Shaping a nanobody against a bacterial nucleotidyl transferase domain

The starting design is a nanobody aimed at a bacterial polymerase nucleotidyl transferase domain-containing protein. All structures here are predicted, and every verdict on binding is computed from them, not measured.

Target: MKPSEALIANRVAIRRIVELHRAGNARIFGSVLRGEDTDASDLDILVDPTPQTTLFDIGAIRHELSKLLGVPVDVLTPNALPDTFRAAILDQAQAI

Starting nanobody: EVQLVESGGGLVQAGGSLRLSCVASGITIEGDAVAWYRQPPGNERDWVATIFLQLTAYADSVKGRFTVSRDNAKNTLYLQMNSLEPEDTATYYCWDEDYDIWGQGTLVTVSS

Backbone model:
């Protein structure tokens, strides 16, 4: 199953899992956003942390989403984005 | 007033084609997940297809025969249905997932 298909089928569950782990504003970027994903692609998700959000929360989101969706999921915060691409990714990312 | 209005349904012979439209008013569907569902006579409502951004997904029963698309300038969702079969007979509904709003439906009847 391509990540884009898994995303479409599970938008509500994705948002819920992100919120359960003290984060919000779940967005997609990367190849899935561009419609260029394959069965080998990761699902790239951007979330906004709260002051209380820890690395354990981010790890839990990644784990639970990978398990729910059956595809590899990468979960990043704005500060974790590569410096060179941060502004562009933030501008282009689309809410789930 | 916020509403979705389906049109384009009708009677068609097996093997034929129809194009359904769903016009949104009061909301903009461009950034939403919008979908087609169908309810065969006497049966439950079944998912048909979804479009979200540039992404599309289809039920296995319609893959390769149906195409969902969106014209953002017209605020309209489309369903192109080709190679229609009697089993495709149903009332077709559009749904905006983000607003949780359904249209009233358009009847498609496929005769053998």
């Amino acid at each position: 199953m391509k990540p884009s298909e898994a995303l479409i089928a599970n938008r509500v569950a994705i948002r819920r899992i992100v919120e359960l782990h003290r984060a919000g504003n779940a967005r997609i970027f990367g190849s899935v956003l561009r419609g260029e994903d394959t069965d080998a692609s990761d699902l790239d998700i951007l979330v906004d942390p709260t002051p209380q959000t820890t690395l354990f929360d981010i790890g839990a989101i990644r784990h639970e989403l990978s398990k729910l969706l059956g595809v590899p999921v990468d979960v990043l915060t704005p500060n974790a984005l590569p410096d060179t691409f941060r502004a562009a990714i933030l501008d282009q990312a689309q809410a789930i | 007033e916020v509403q979705l209005v389906e049109s384009g349904g009708g009677l068609v012979q097996a093997g034929g084609s129809l194009r359904l439209s769903c016009v949104a008013s009061g909301i903009t569907i461009e950034g939403d997940a919008v979908a087609w569902y169908r309810q065969p006579p006497g049966n439950e409502r079944d998912w048909v297809a979804t479009i979200f951004l540039q992404l599309t997904a289809y039920a296995d029963s319609v893959k390769g025969r149906f195409t969902v698309s969106r014209d953002n300038a017209k605020n309209t969702l489309y369903l192109q249905m080709n190679s229609l079969e009697p089993e495709d007979t149903a009332t077709y509904y559009c749904w905006d997932e983000d607003y949780d709003i359904w249209g009233q439906g358009t009847l498609v009847t496929v005769s053998s």

Residues are numbered sequentially along each chain, not by an antibody scheme. In the binder's CDR2 loop, T50 and A57 rest on target I8, F52 on R11 and I96, L53 on Q94, and L55 on S4, I8 and V32. Binder A33 in CDR1 also meets R11, while E97 and D98 in CDR3 form salt bridges with it. This design is the first lead, and each variant is built on and compared with the current lead.

Problem: Binder D98 pairs with target R11. Is the D98->Q variant likely to gain or lose affinity?

Solution: Likely to lose it. No reliable binding position emerges. Glutamine can hydrogen-bond but has no charge, so losing the salt bridge is the probable cost.

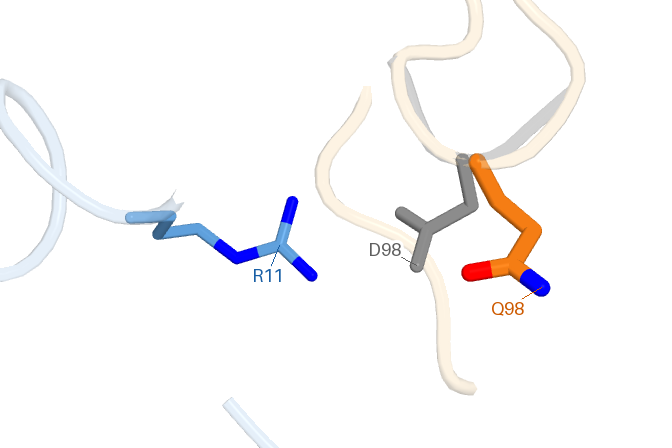
D98->Q overlaid on the lead's pose beside target R11, with the old side chain gray, the new one orange and target residues blue. In every panel, a dashed line is a polar contact in that particular model; the description keeps to bonds found in a majority of the models.

Problem: Binder L55 lies against target S4, I8 and V32. In which direction does L55->M shift affinity?

Solution: Upward, by prediction, and this variant becomes the current lead. M55 keeps those neighbors and also reaches L7 and I28. Its longer, flexible side chain probably fills this hydrophobic pocket more fully.

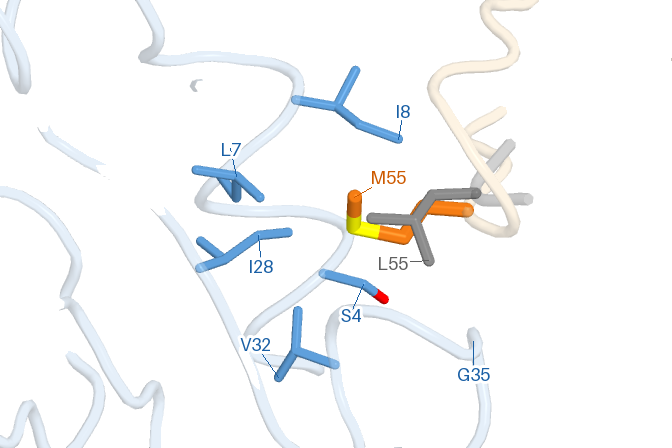
L55->M among target S4, L7, I8, I28 and V32.

Problem: Binder M55 occupies that pocket, and A57 leans on target I8. Do M55->R and A57->P together give better affinity than the current lead has?

Solution: No, far poorer predicted affinity, with no dependable pose. Arginine would bring charge into a greasy pocket and proline could distort the backbone, so either may be responsible.

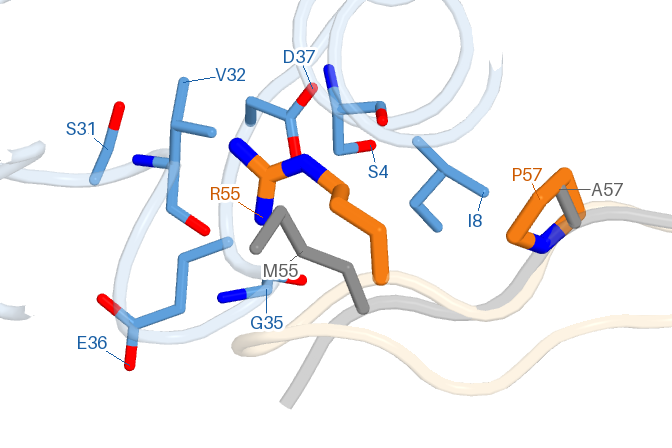
M55->R and A57->P overlaid on the lead's pose, near target S4, I8, V32 and D37.

Problem: Binder Q54 rests on target R34, and T56 grazes E5 and I8. Briefly, what do Q54->T and T56->M do to binding?

Solution: They are predicted to impair it severely, leaving the pose uncertain. The shorter threonine may not reach R34, but the two effects cannot be separated.

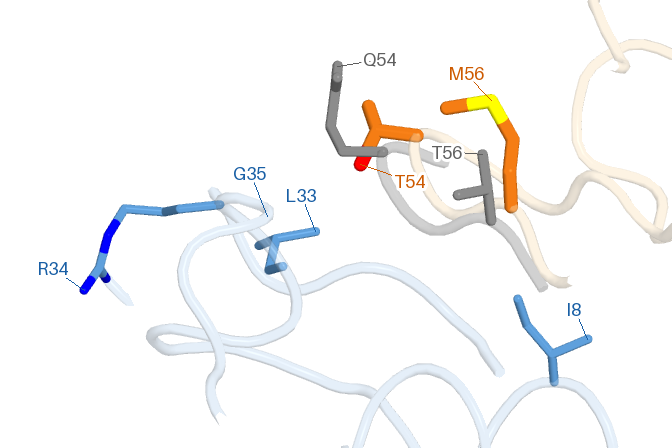
Q54->T and T56->M near target I8, L33 and R34.

Problem: Binder L53 contacts target Q94, and D98 pairs with R11. Should a variant with L53->R and D98->G be prioritized?

Solution: No, predicted binding falls, and the placement is unreliable. Glycine gives up the salt bridge, as glutamine did, though the new arginine could also contribute.

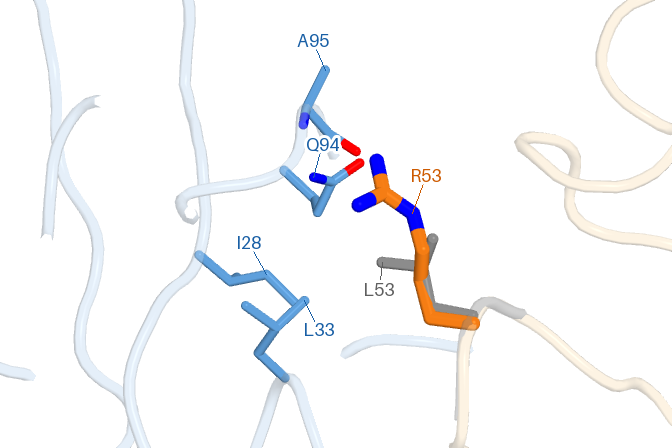
L53->R overlaid on the lead's pose, near target I28, L33, Q94 and A95.

Problem: Binder F52 touches target R11 and I96, and Q54 touches R34. True or false: the variant with F52->L and Q54->K binds less tightly than the current lead.

Solution: True, much less tightly in the prediction, which finds no convincing pose. Lysine next to R34 may bring charge repulsion, although neither edit is tested alone.

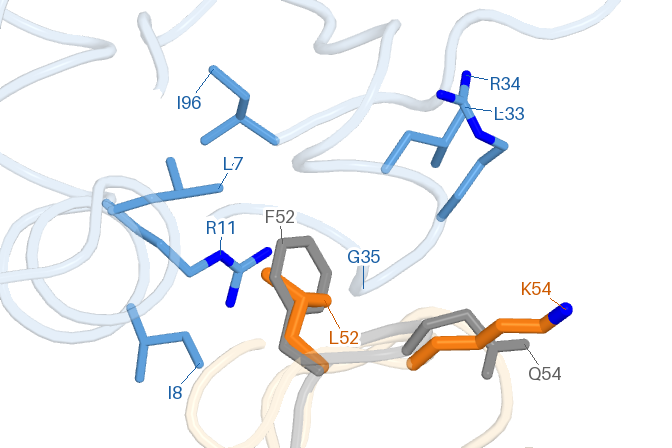
F52->L and Q54->K near target I8, R11, R34 and I96.

Problem: Binder D98 still holds its salt bridge to target R11. Is D98->A likely to gain or lose affinity?

Solution: Likely to lose a great deal, and the pose becomes doubtful. Every replacement at 98 removes the negative charge and fares poorly, which suggests that this pairing anchors the binder.

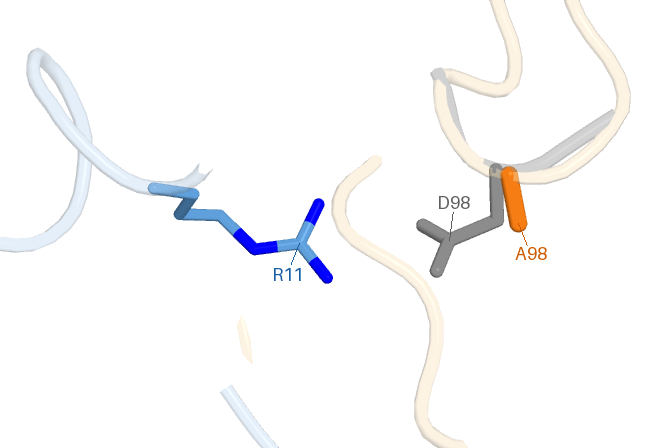
D98->A overlaid on the lead's pose beside target R11.

Problem: Binder T50 sits on target I8, and F52 on R11 and I96. Which way do T50->F and F52->K move affinity?

Solution: Sharply downward, by prediction, with no trustworthy placement. A large ring may crowd I8, and lysine may repel R11; either could account for it.

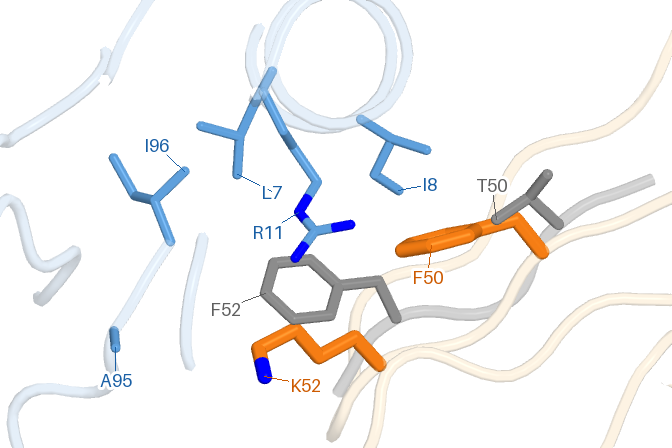
T50->F and F52->K near target L7, I8, R11 and I96.

Problem: Binder T56 only brushes target E5 and I8. Does T56->I improve on the current lead's affinity?

Solution: No, predicted affinity is far poorer, and no firm pose is found. Such faint contacts do not explain so large a drop.

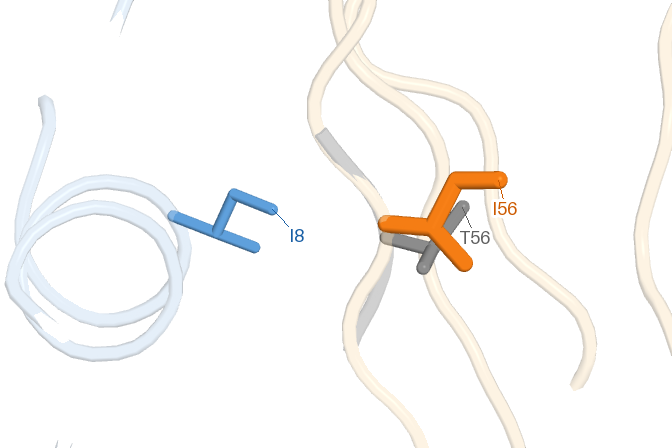
T56->I beside target I8.

Problem: Binder A33 touches target R11, and T56 skims E5 and I8. What is the effect of A33->Q with T56->L on binding?

Solution: The pair is predicted to improve it, and both edits enter the current lead. Q33 lies against I8 and R11 and hydrogen-bonds to the I8 backbone, while L56 remains peripheral. Binder E97 loses its salt bridge to R11, so that link appears dispensable here. The glutamine's longer polar reach is a plausible source of the gain, but it is not tested alone.

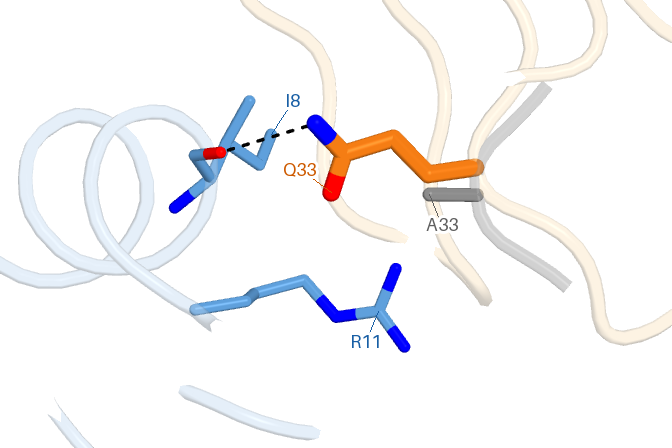
A33->Q beside target I8 and R11.

Problem: Binder F52 now lies against target L7, I8 and R11. Does F52->V deserve priority?

Solution: No, predicted binding falls steeply, and the pose is unresolved. Valine is probably too short to cover this surface.

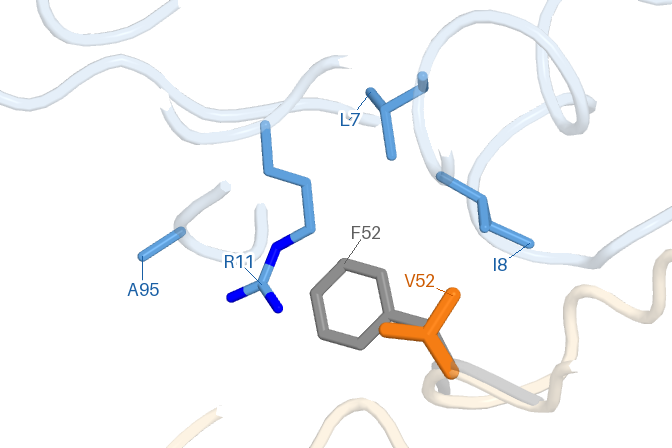
F52->V overlaid on the lead's pose, near target L7, I8, R11 and A95.

Problem: Binder A57 makes only glancing contact with target E5 and I8. True or false: the A57->L variant binds less tightly than the current lead.

Solution: False; predicted binding is roughly equal, and the lead stays as it is. L57 presses more fully on E5 and I8, but binder T50 loses I8, F52 loses L7 and M55 loses I28. The gain and the losses seem to cancel.

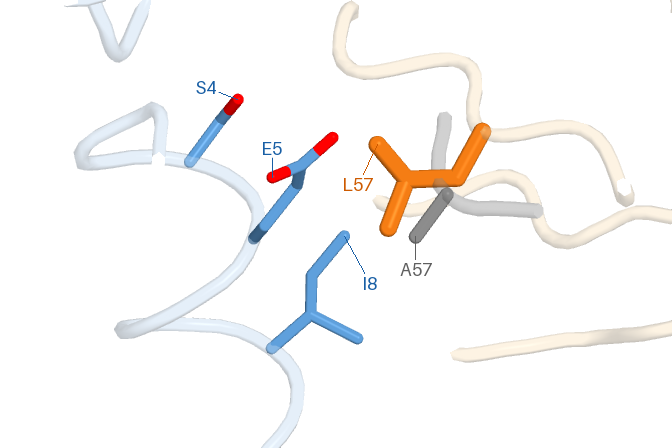
A57->L near target S4, E5 and I8.

Problem: Binder Q54 rests on target R34, and L56 brushes E5 and I8. Are Q54->V and L56->T together likely to gain or lose affinity?

Solution: Likely to lose it. V54 merely skims V32, L33, R34 and G35, and T56 just reaches I8. Weaker contact with R34 may matter, but so may giving up the leucine.

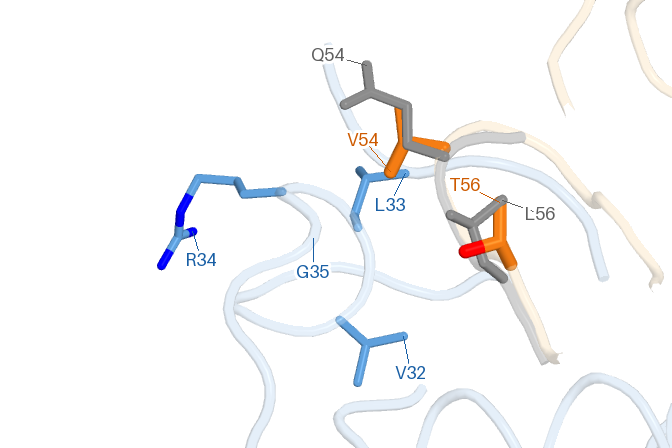
Q54->V and L56->T, shown with target V32, L33, R34 and G35.

Problem: Binder F52 covers target L7, I8 and R11, while A57 grazes E5 and I8. In which direction do F52->L and A57->D shift affinity?

Solution: Far downward, by prediction, without a credible pose. Aspartate would sit near the negative E5 and the hydrophobic I8, a plausible mismatch, though the edit at 52 may share the blame.

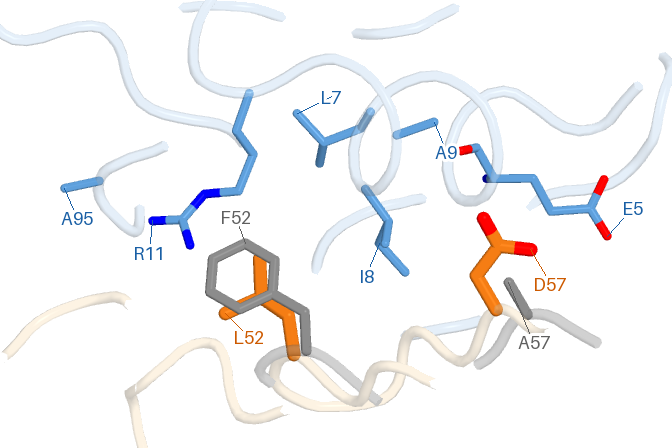
F52->L and A57->D near target E5, L7, I8 and R11.

Problem: With those same starting contacts, do F52->L and A57->T give better affinity than the current lead has?

Solution: No, poorer predicted affinity. L52 keeps I8 and R11 but loses L7, and T57 settles against E5 and I8. The drop is smaller than with aspartate, consistent with negative charge being unwelcome at 57.

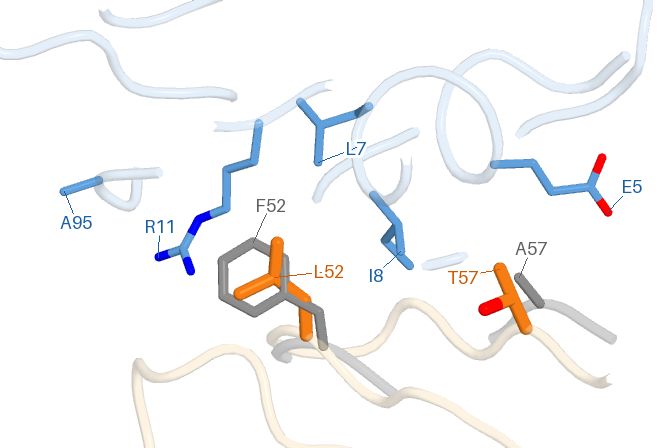
F52->L and A57->T near target E5, L7, I8 and R11.

Problem: Binder F52 touches target L7, I8 and R11, and L53 touches Q94. Briefly, what do F52->L and L53->Y do to binding?

Solution: They are predicted to improve it, and both join the current lead. L52 retains only R11, but Y53 lies against L33 and Q94 and hydrogen-bonds to the A95 backbone. Tyrosine offers both a ring and a hydroxyl, which may suit this partly polar site. Since F52->L fares poorly with other partners, the outcome seems to depend on the pairing.

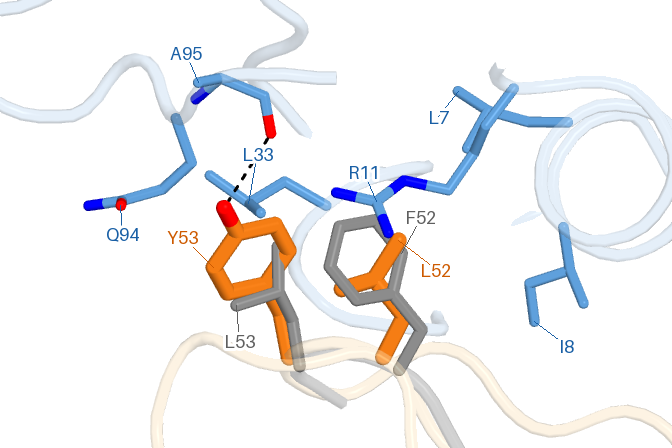
F52->L and L53->Y near target R11, L33, Q94 and A95.

Problem: Binder Y53 contacts target L33 and Q94 and bonds to the A95 backbone. Should Y53->W be prioritized?

Solution: No, predicted binding falls sharply, and the placement is uncertain. Tryptophan is bulkier and lacks the hydroxyl, so it probably cannot reproduce tyrosine's fit.

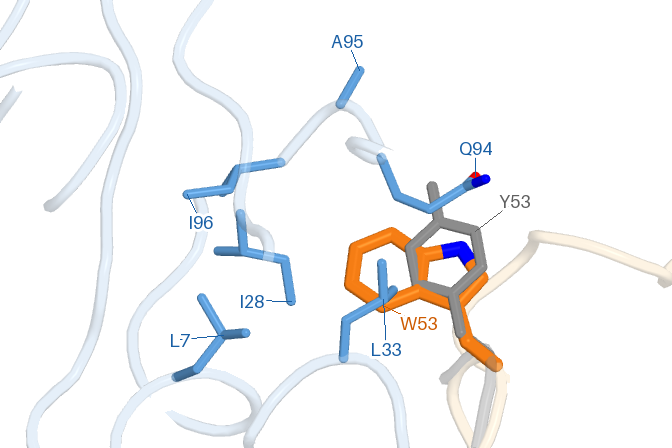
Y53->W near target L7, I28, L33, Q94, A95 and I96.

Problem: Binder Y53 has those same contacts, and A57 rests on target I8. True or false: the variant with Y53->W and A57->L binds less tightly than the current lead.

Solution: True, far less tightly by prediction. W53 spreads over L7, I28, L33, Q94 and I96, L57 meets E5 and I8, and binder Q33 gains a hydrogen bond to R11. Yet the A95 bond is gone, and binder M55 loses I28. Tryptophan also fares badly alone, making it the likelier cause despite its broader contact.

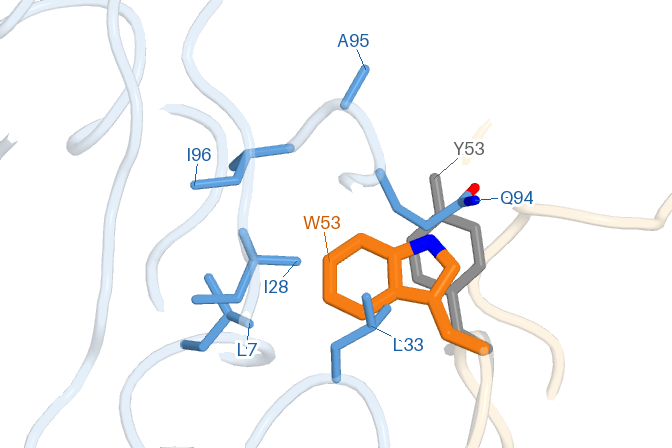
Y53->W among target L7, I28, L33, Q94, A95 and I96.

The best design overall carries A33->Q, F52->L, L53->Y, L55->M and T56->L. It is predicted to bind far better than the start, with moderate confidence in the modelled interface.

Final nanobody: EVQLVESGGGLVQAGGSLRLSCVASGITIEGDQVAWYRQPPGNERDWVATILYQMLAYADSVKGRFTVSRDNAKNTLYLQMNSLEPEDTATYYCWDEDYDIWGQGTLVTVSS

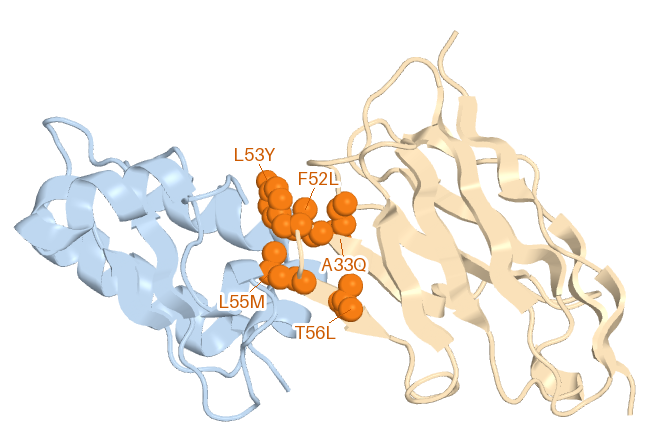
The final complex, with the target pale blue, the binder pale orange and side chains that differ from the start as orange spheres.

For this target, the predictions favor a binder with aspartate at 98 to pair with target R11, and flexible, hydrophobic methionine at 55 to fill the pocket around L7, I8, I28 and V32. They also favor side chains that hydrogen-bond to the target's backbone: glutamine at 33 toward I8 and tyrosine at 53 toward A95, arriving with leucines at 56 and 52 respectively. Glutamine at 54 against R34 is worth keeping, as are small T50 and A57 against I8, though leucine at 57 is tolerated in one setting.

The predictions argue against removing the charge at 98, and against valine at 52, tryptophan at 53 and isoleucine at 56. Less certainly, because these edits come in pairs, they disfavor positive charge at positions 52 to 55, a large ring at 50, and aspartate or proline at 57.